# An antibody against a helical face of a DUF2470 protein

The surface covered by this antibody was mostly helical. It brought together histidines, aliphatic side chains and a short acidic stretch on the target, a DUF2470 domain-containing protein from Prochlorococcus. The binder was an Fv, with a heavy chain (HC) and a light chain (LC).

Target sequence, possibly one domain of the protein: MKEEELNSEVCDRICKHMNEDHQDAINQYALHYGKITEFKNVIMKTLNSEYLELETDKELIQINFDHTLKDSEDAHKTLIHMLKTISKQC

Starting Fv: VH: QVQLVQSGAEVKKPGSSVKVSCKASGGIFSYLAISWVRQAPGQGLEWMGGIDLFFEIVNYAQKFQGRVTITADESTSTAYMELSSLRSEDTAVYYCARMRNPINGYYLDVWGKGTTVTVSS VL: QSVLTQPPSVSAAPGQKVTISCSGSSSNIGLYGVSWYQQLPGTAPKLLIYDSNKRASGIPDRFSGSKSGTSATLGITGLQTGDEADYYCGTRDIRLNELLVFGGGTKLTVL

The predicted pose of the binder on its target:
């Protein structure tokens, strides 16, 4: 994947992909990082260099990254790492 | 619109390996998930496994675990399926297909045309 | 043998309706959506139905899908000779840890 600056277009593209093809991952992020156990219809509403936001049927949840994202490659690697961290607890 | 173009037919000897390629176009390659499905002559479809390129996760069907390796090369936008220790019953058409994963299951919405692999002495 | 059971064949006359069943279990259809595929002779399979009841792009509304409990059904109305094909159901199975498992297939003959 080519490095891209995290402008609004790139971030919206990542969110769209996550919402269309990775609903399982989004649900896991909500459960593990968002600390919520009862929700319906979670989407990734926002991603930027500092955090992502998940919108549920009840609330908007901000999940801060453990570092400031440098570019789209860093965003991608960070999303992978976040999911793999959850998998280690099973 | 994603398109998948597969490599050509292959004739192999028992005990060897085959590596089939699947070149993708019309999308962001690292956002794809690719499945491999085979079909022996006169038989049904068998899912062999798939790769999620975004999360870098591979899942194999139990029947093929240990003999199949699914990989991808982003620089060429190509996924690969390698099947080792070939036997005559591995003679089949091998398809690649784009796998979608919304919420409650996986489905294959774009298919390659297939690659015929013949295993004979 | 597949964990998803389909009848080996079904037949009906042009213009008629046919249904094709797919029987699974609580580890697959009971938990996950079902997809249906059409394979015309000599061609690659084509997606008809996903998420149990949603038509793929370009698929006419005479194709429909449903599920109830651990079983799924593909319905085809207004049968045409061009519908003569093999039909497969597919779904995820958590016990096998397989993202997709296909049924054994059903040959539809239009008489």
């Amino acid at each position: 994947m080519k490095e891209e600056e995290l402008n609004s277009e790139v971030c919206d593209r990542i969110c769209k992909h996550m919402n269309e093809d990775h609903q399982d991952a989004i649900n896991q992020y909500a459960l593990h990082y968002g600390k919520i156990t009862e929700f319906k219809n979670v989407i990734m509403k926002t991603l930027n260099s500092e955090y992502l936001e998940l919108e549920t049927d009840k609330e908007l949840i901000q999940i801060n990254f453990d570092h400031t994202l440098k570019d789209s490659e860093d965003a991608h690697k960070t999303l992978i790492h976040m999911l793999k961290t959850i998998s280690k607890q099973c | 619109q994603v398109q998948l173009v597969q490599s050509g037919a292959e004739v192999k000897k028992p005990g060897s390996s085959v590596k089939v390629s699947c070149k993708a176009s019309g999308g962001i390659f690292s956002y794809l998930a690719i499945s491999w499905v085979r079909q022996a002559p006169g038989q049904g479809l068998e899912w062999m496994g798939g790769i999620d390129l975004f999360f870098e996760i591979v899942n194999y069907a139990q029947k093929f675990q240990g003999r199949v390796t699914i990989t991808a090369d982003e620089s060429t936008s190509t996924a690969y399926m390698e099947l080792s220790s070939l036997r005559s019953e591995d003679t089949a058409v091998y398809y690649c297909a784009r796998m979608r994963n919304p919420i409650n299951g996986y489905y294959l919405d774009v298919w390659g045309k297939g690659t015929t692999v013949t295993v004979s002495s | 043998q597949s964990v998803l059971t389909q009848p080996p064949s079904v037949s009906a006359a042009p213009g008629q309706k046919v249904t094709i069943s797919c029987s699974g279990s609580s580890s697959n259809i009971g938990l996950y959506g079902v997809s249906w595929y059409q394979q015309l002779p000599g061609t690659a399979p084509k997606l008809l139905i996903y998420d149990s009841n949603k038509r793929a792009s370009g698929i006419p509304d005479r194709f429909s899908g449903s599920k109830s409990g651990t079983s799924a059904t593909l319905g085809i109305t207004g049968l045409q000779t061009g519908d003569e094909a093999d039909y497969y159901c597919g779904t995820r199975d958590i016990r096998l840890n397989e993202l997709l498992v296909f049924g054994g297939g059903t040959k539809l003959t239009v008489l």

All structures here were computed, and the binding outcomes were scored from them, not measured. In each round, a script mutated the best design so far, the incumbent. Binder residues carry HC or LC, and unprefixed residues belong to the target. Numbering runs sequentially along each chain, not by an antibody scheme.

## The CDR-H3 rim and the CDR-H2 aromatics

Round 1 tried HC Y106->F, at a CDR-H3 residue that only brushed D24. The prediction was that removing this hydroxyl would leave binding essentially untouched. Phenylalanine brushed D24 too, suggesting that the hydroxyl contributed little. The starting design remained the incumbent.

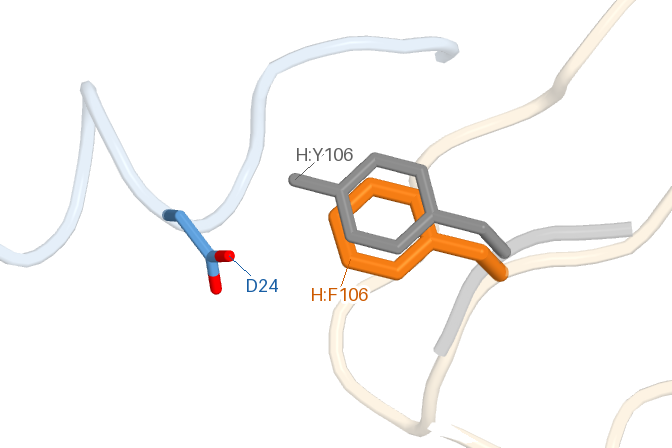
HC Y106->F beside target D24, with the old side chain in gray, the new one in orange and target residues in blue. Each close-up shows one of several predicted models, with close polar atoms joined by dashes; a bond that most other predictions lack is treated as absent in the text.

Round 2 combined HC F54->Y + P102->S + I103->K. HC F54, in CDR-H2, sat against H17, M18, H22, H76 and L79, with a backbone hydrogen bond to H76. In CDR-H3, HC P102 grazed E20 and Q23, and HC I103 grazed Q23. The variant's predicted affinity fell below the incumbent's. Tyrosine kept the ring's contacts except L79, serine grazed only Q23, and lysine settled against Q23. A hydroxyl may have been unwelcome in the partly greasy pocket, but this round could not separate the three changes.

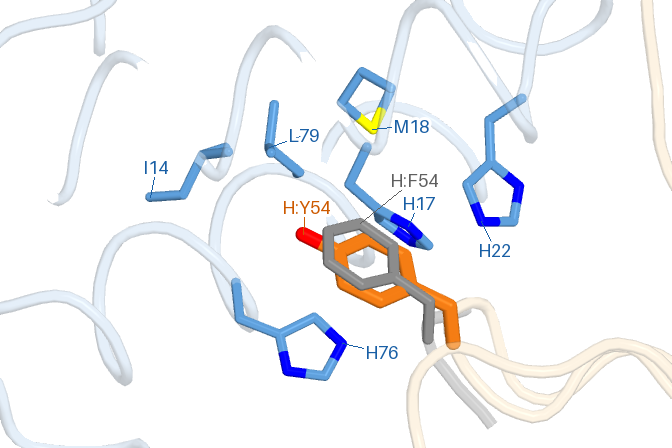
HC F54->Y among target I14, H17, M18, H22, H76 and L79.

Round 3 made HC S30->A + Y31->N + F55->V. In CDR-H1, HC S30 touched M1, and HC Y31 touched M1 and H17. HC F55 rested on M18, H22, A25, L79, I80 and L83. The computed outcome was a large loss, with no reliable placement of the antibody. Shrinking two aromatics at once plausibly removed too much interacting surface.

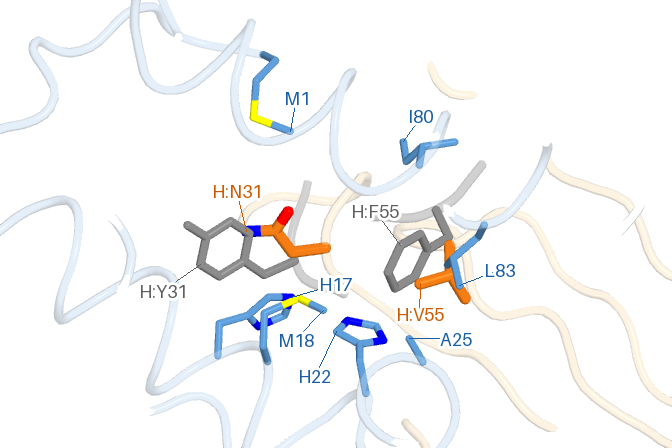
HC F55->V + Y31->N near target M1, H17, M18, H22, I80 and L83.

## CDR-H1 and the hydrophobic patch

Round 4 tested HC Y31->S alone, replacing the ring that lay against M1 and H17. Relative to the incumbent, it weakened the predicted association. Serine only skimmed H17, and HC F54 lost L79, although HC N101 formed new backbone hydrogen bonds with E20 and H22. Serine was probably too short to cover the surface that tyrosine had.

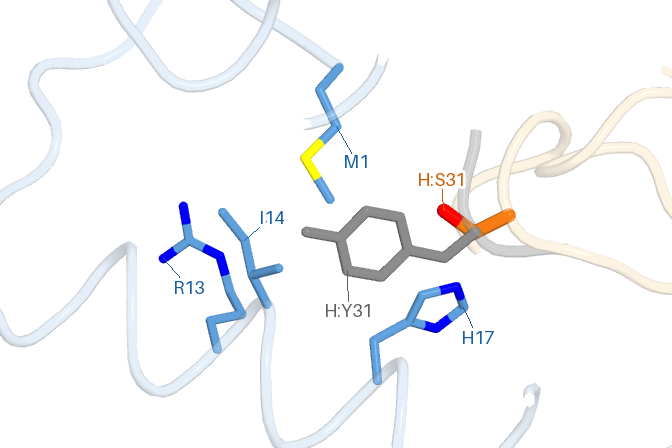
HC Y31->S with target M1, R13, I14 and H17.

Round 5 brought HC L53->N + F55->M + I103->Q + LC R92->N. HC L53 and HC I103 lightly touched H76 and Q23, respectively. HC F55 covered the hydrophobic patch around M18 and I80, and LC R92, in CDR-L3, formed a salt bridge with D24. Carrying these mutations, the modelled complex appeared far less stable, and its arrangement was uncertain. Methionine is greasy but lacks a flat, rigid face, and asparagine cannot form a salt bridge. Either could have mattered.

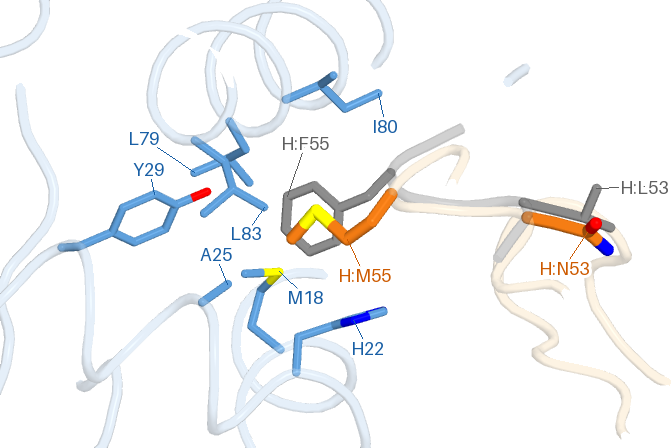
HC F55->M + L53->N near target M18, H22, A25, L79, I80 and L83.

Round 6 tried HC Y31->M + F55->H + I103->L + LC R92->H. The original residues supplied, in order, the M1 and H17 contacts, the cover over the hydrophobic patch, a light touch on Q23 and the D24 salt bridge. With these in place, predicted binding was far weaker, and no dependable structure emerged. Histidine is more polar than phenylalanine and, unlike arginine, usually uncharged, so it may have suited neither position.

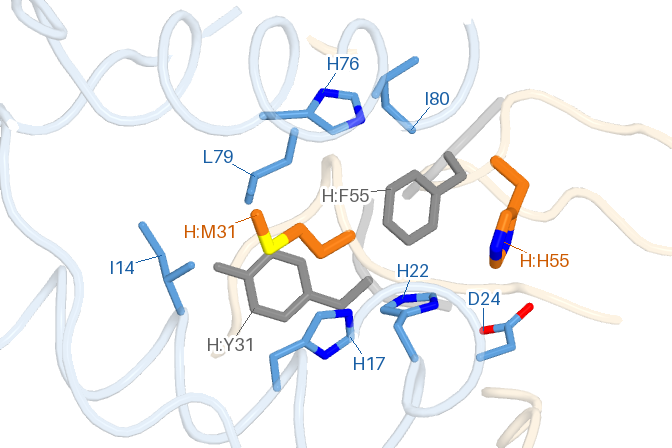
HC F55->H + Y31->M near target I14, H17, H22, H76, L79 and I80.

## The pocket between H17 and H76

Round 7 joined HC F54->Y + N101->Q + LC L31->R. HC F54 occupied this pocket, HC N101 made a backbone hydrogen bond to D21, and LC L31 had no lasting target contact. This combination was predicted to compromise binding. Glutamine lay against D21 and D24 and bonded backbone to backbone with Q23, while arginine found no partner. Tyrosine again lacked L79, and as the mutation shared with round 2 it became a suspect.

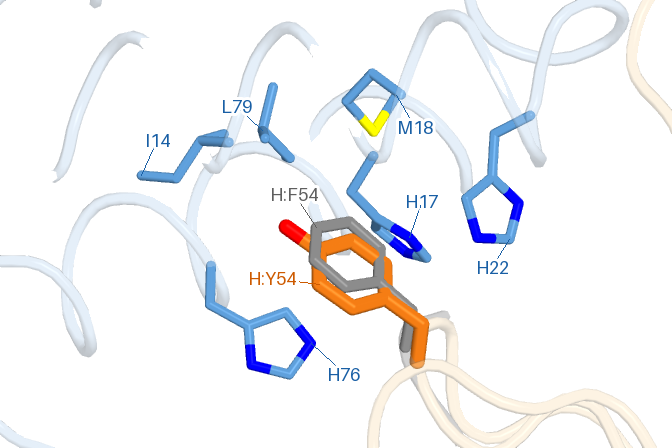
HC F54->Y with target H17, M18, H22, H76 and L79.

Round 8 isolated HC F54->Y, at the ring touching H17, M18, H22, H76 and L79. Predicted affinity decreased. Tyrosine kept the H76 hydrogen bond but missed L79, and HC N101 traded its bond to D21 for simple contact. The hydroxyl gained no evident partner, so the likely cost was shielding a polar group from water without compensation.

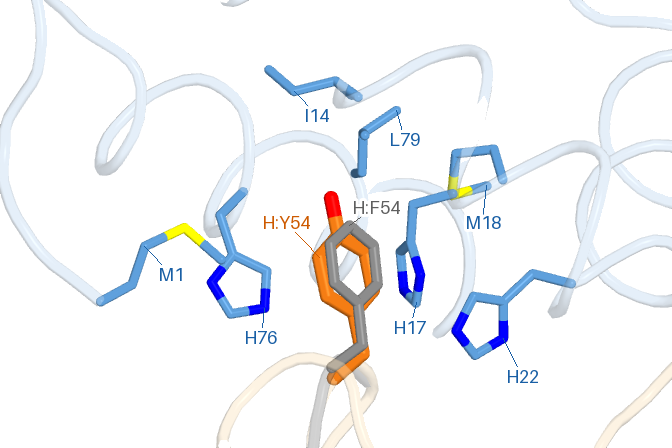
HC F54->Y amid target M1, I14, H17, M18, H22, H76 and L79.

Round 9 tried HC F54->W at the same ring, still bordered by the three histidines, M18 and L79. The computed outcome was an improvement, and the variant became the incumbent. Tryptophan reached I14 and kept the other partners except L79. HC Y31 gained contact and a hydrogen bond with R13, while HC F55 lost L79. The broader ring probably filled the pocket better. Since tryptophan also gave up L79, that loss alone was unlikely to explain tyrosine's result.

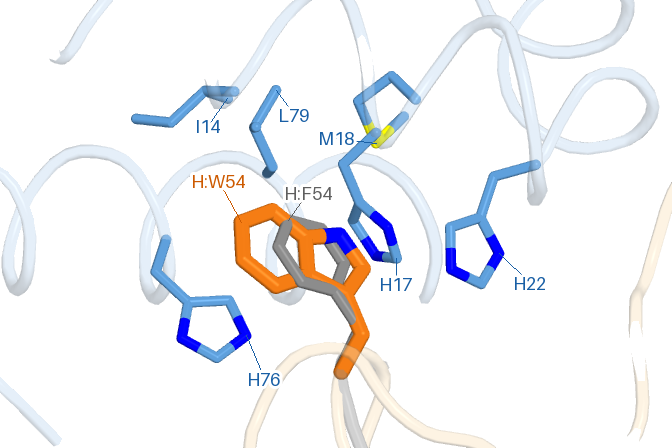
HC F54->W among target I14, H17, M18, H22, H76 and L79.

## Around R13 and Q23

Round 10 made HC I28->T + S30->T + W54->F + I103->L. HC I28, in CDR-H1, leaned on R13, HC S30 grazed M1, HC W54 reached I14, and HC I103 now rested against Q23. Relative to the new incumbent, the predicted association weakened. HC T28 left the target, HC T30 grazed M1 and H76, and leucine only skimmed Q23. Phenylalanine exchanged I14 for L79, and HC Y31 let go of R13. Undoing round 9 probably explained part of the loss.

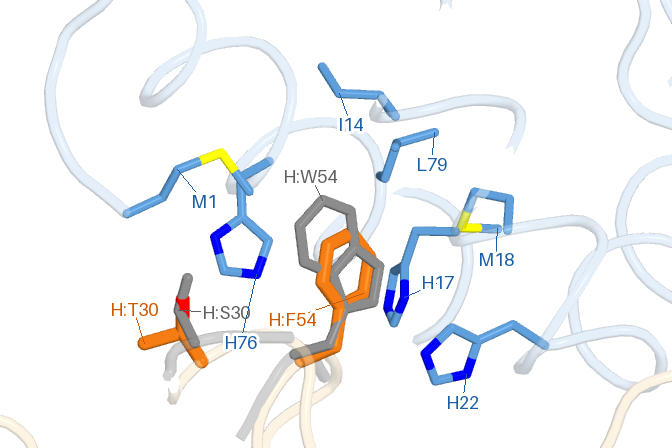
HC W54->F + S30->T near target M1, I14, H17, H76 and L79.

Round 11 combined HC W54->F + N101->Q + I103->K + LC R95->S. HC W54 filled the pocket, HC N101 touched D21, HC I103 touched Q23, and LC R95 had no regular partner. The modelled complex appeared less stable. Glutamine formed hydrogen bonds with D21 and D24, lysine stayed on Q23, and serine remained off the target. The I14 contact and the HC Y31 bond to R13 disappeared, so the smaller ring may have outweighed any polar gains.

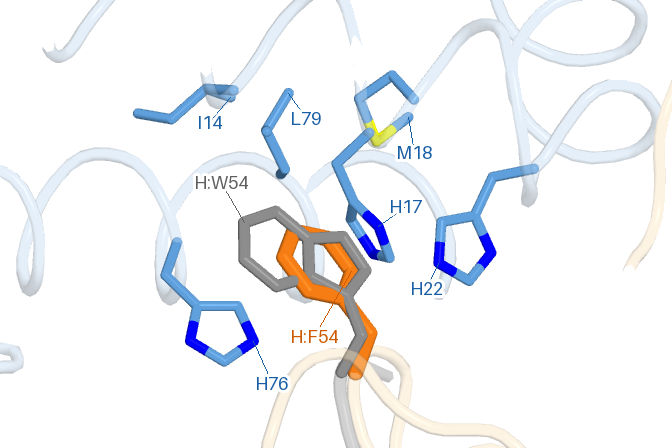
HC W54->F with target I14, H17, M18, H22, H76 and L79.

Round 12 tried HC W54->Y + P102->T + I103->R + N104->T. Besides the pocket tryptophan, these replaced a proline skimming E20 and Q23, an isoleucine against Q23 and an asparagine away from the target. Predicted binding was much weaker. Tyrosine touched M1 but not I14, and HC Y31 lost R13. HC T102 skimmed Q23 and D24, HC T104 made no stable contact, and arginine turned to K40, bonding to its backbone. The tyrosine was a likely contributor, perhaps compounded by losing proline's constraint on the loop.

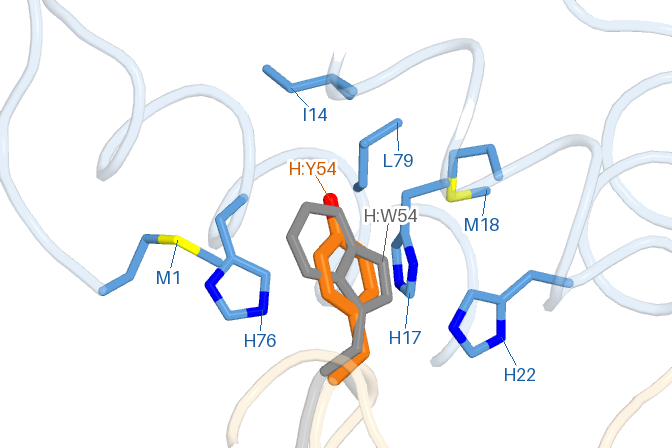
HC W54->Y among target M1, I14, H17, M18, H22 and H76.

Round 13 tested HC I28->V, trimming one carbon from the side chain against R13. This was predicted to impair binding. Valine no longer held contact with R13, and HC Y31 stopped resting against it too. New hydrogen bonds to H22 and K84 elsewhere did not compensate. Isoleucine's extra reach probably helped CDR-H1 settle along the arginine.

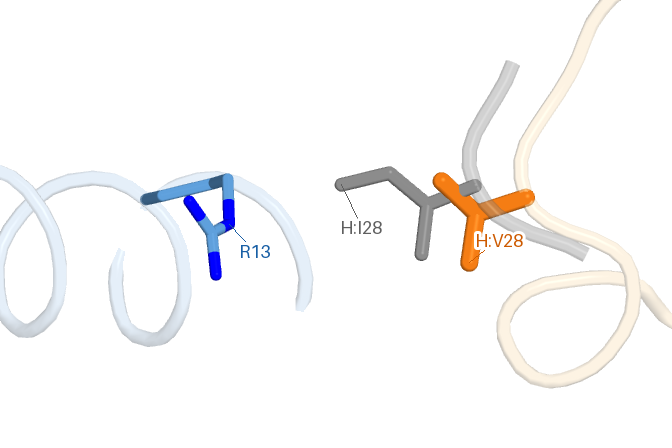
HC I28->V beside target R13.

## The stretch from E20 to D24

Round 14 made HC M99->L + N101->Q + LC L100->I. Of the old residues, only HC N101 consistently touched the target, at D21. Predicted affinity increased, and this variant became the incumbent. Glutamine kept the D21 contact and added a backbone hydrogen bond, leucine grazed D21, and isoleucine stayed off the target. CDR-H3 may have seated better, but no single mutation could be credited, and the same glutamine had appeared in two losing combinations.

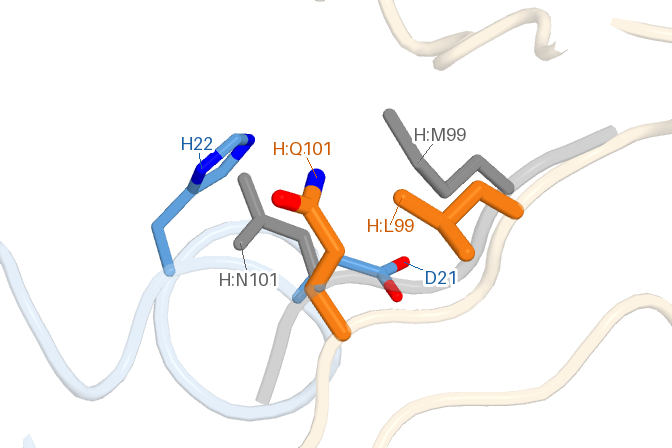
HC N101->Q + M99->L near target D21 and H22.

Round 15 tried HC A33->M + I103->G + LC L31->A + S52->N. HC I103 lay against Q23, while the other three had no persistent contact. The computed outcome was an improvement, and all four were carried forward. Methionine reached from CDR-H1 to D21 and H22, glycine only grazed Q23, and neither LC residue engaged the target. HC Q101 exchanged its D21 bond for backbone bonds with E20 and Q23, and HC Y106 lost a hydrogen bond it had by then formed with D24. Methionine may have filled a gap while glycine let the loop settle, though neither was tested alone.

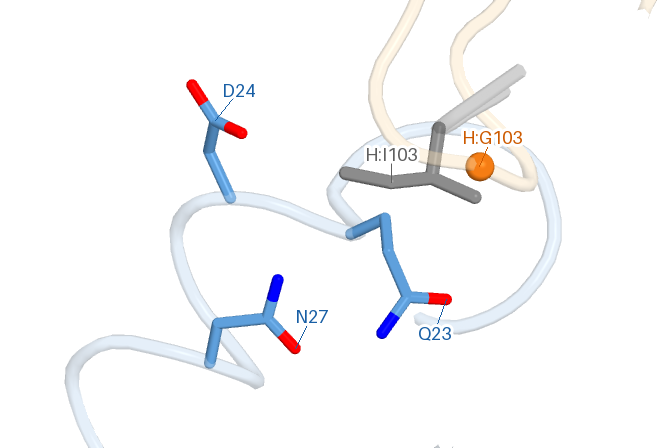
HC I103->G near target Q23, D24 and N27.

Round 16 combined HC F55->N + I57->V + L99->P + R100->I. HC F55 covered M18, H22, A25, I80 and L83, and HC R100 formed salt bridges with E20 and D21. HC I57 and HC L99 brushed L83 and D21, respectively. The predicted association weakened sharply, leaving no trustworthy placement. Removing both a hydrophobic anchor and a complementary charge was a plausible cause, and proline could also have distorted the loop.

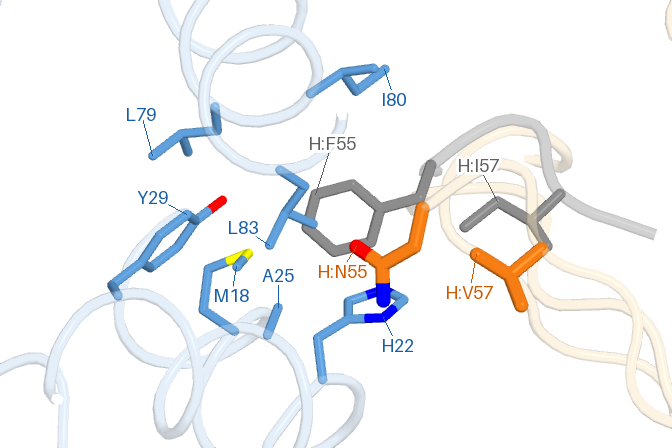
HC F55->N + I57->V near target M18, H22, A25, I80 and L83.

Round 17 tested HC Y106->L, where tyrosine was again only brushing D24. The modelled complex appeared about as stable as the incumbent, which stayed. Leucine made no lasting contact, suggesting that the ring, like its hydroxyl, mattered little.

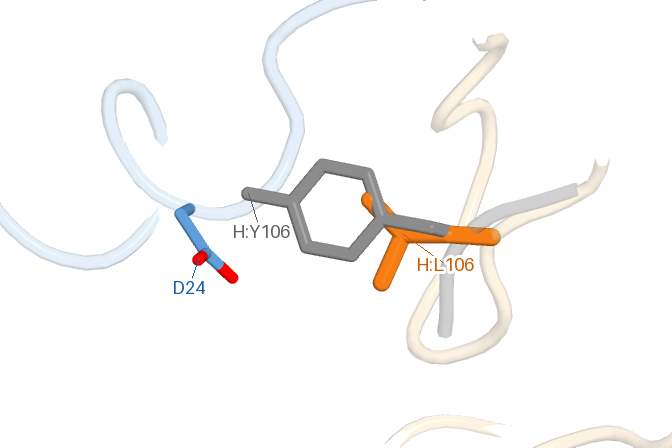
HC Y106->L beside target D24.

Round 18 made HC Y31->H + W54->N + Q101->Y + Y106->Q. HC Y31 touched M1, R13 and H17, HC W54 filled the pocket, HC Q101 hydrogen-bonded with E20, Q23 and D24, and HC Y106 skimmed D24. With these mutations, predicted binding was far weaker, and the antibody could not be placed with confidence. Three well-connected residues had changed together, so the blame could not be divided.

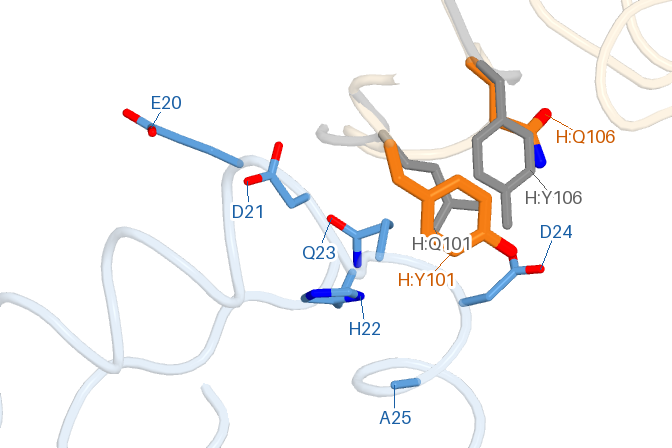
HC Q101->Y + Y106->Q, laid onto the earlier design's pose, near target E20, D21, H22, Q23 and D24.

## The whole interface

The best design came from round 15. It carried HC A33->M + F54->W + M99->L + N101->Q + I103->G + LC L31->A + S52->N + L100->I. Its predicted binding was far better than the starting design's, and its interface was modelled with confidence.

Final Fv: VH: QVQLVQSGAEVKKPGSSVKVSCKASGGIFSYLMISWVRQAPGQGLEWMGGIDLWFEIVNYAQKFQGRVTITADESTSTAYMELSSLRSEDTAVYYCARLRQPGNGYYLDVWGKGTTVTVSS VL: QSVLTQPPSVSAAPGQKVTISCSGSSSNIGAYGVSWYQQLPGTAPKLLIYDNNKRASGIPDRFSGSKSGTSATLGITGLQTGDEADYYCGTRDIRLNELIVFGGGTKLTVL

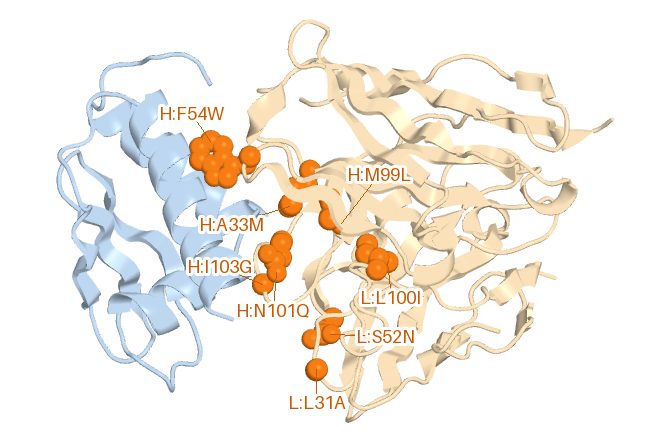
The final complex, with the target in pale blue, the binder in pale orange and side chains that differ from the start as orange spheres.

The predictions favored two neighboring aromatics in CDR-H2. At HC 54, tryptophan suited the pocket of I14, H17, M18, H22 and H76 better than phenylalanine, and tyrosine suited it less. At HC 55, phenylalanine covered the patch around M18, I80 and L83. Every variant replacing it fared far worse, although all carried other mutations. In CDR-H1, single mutations supported keeping the reach of HC I28 toward R13 and the bulk of HC Y31 near M1 and H17.

Along the acidic stretch, the favored design offered positive charges and hydrogen bonds: HC R100 for E20 and D21, LC R92 for D24, and HC Q101 along the target backbone. HC M33 lay against D21 and H22, and HC 103 was glycine. These choices were supported only in combination, while HC 106 tolerated both phenylalanine and leucine. The predictions argued against shortening the CDR-H1 contacts, putting smaller or hydroxyl-bearing side chains in the HC 54 pocket, and changing several anchors at once.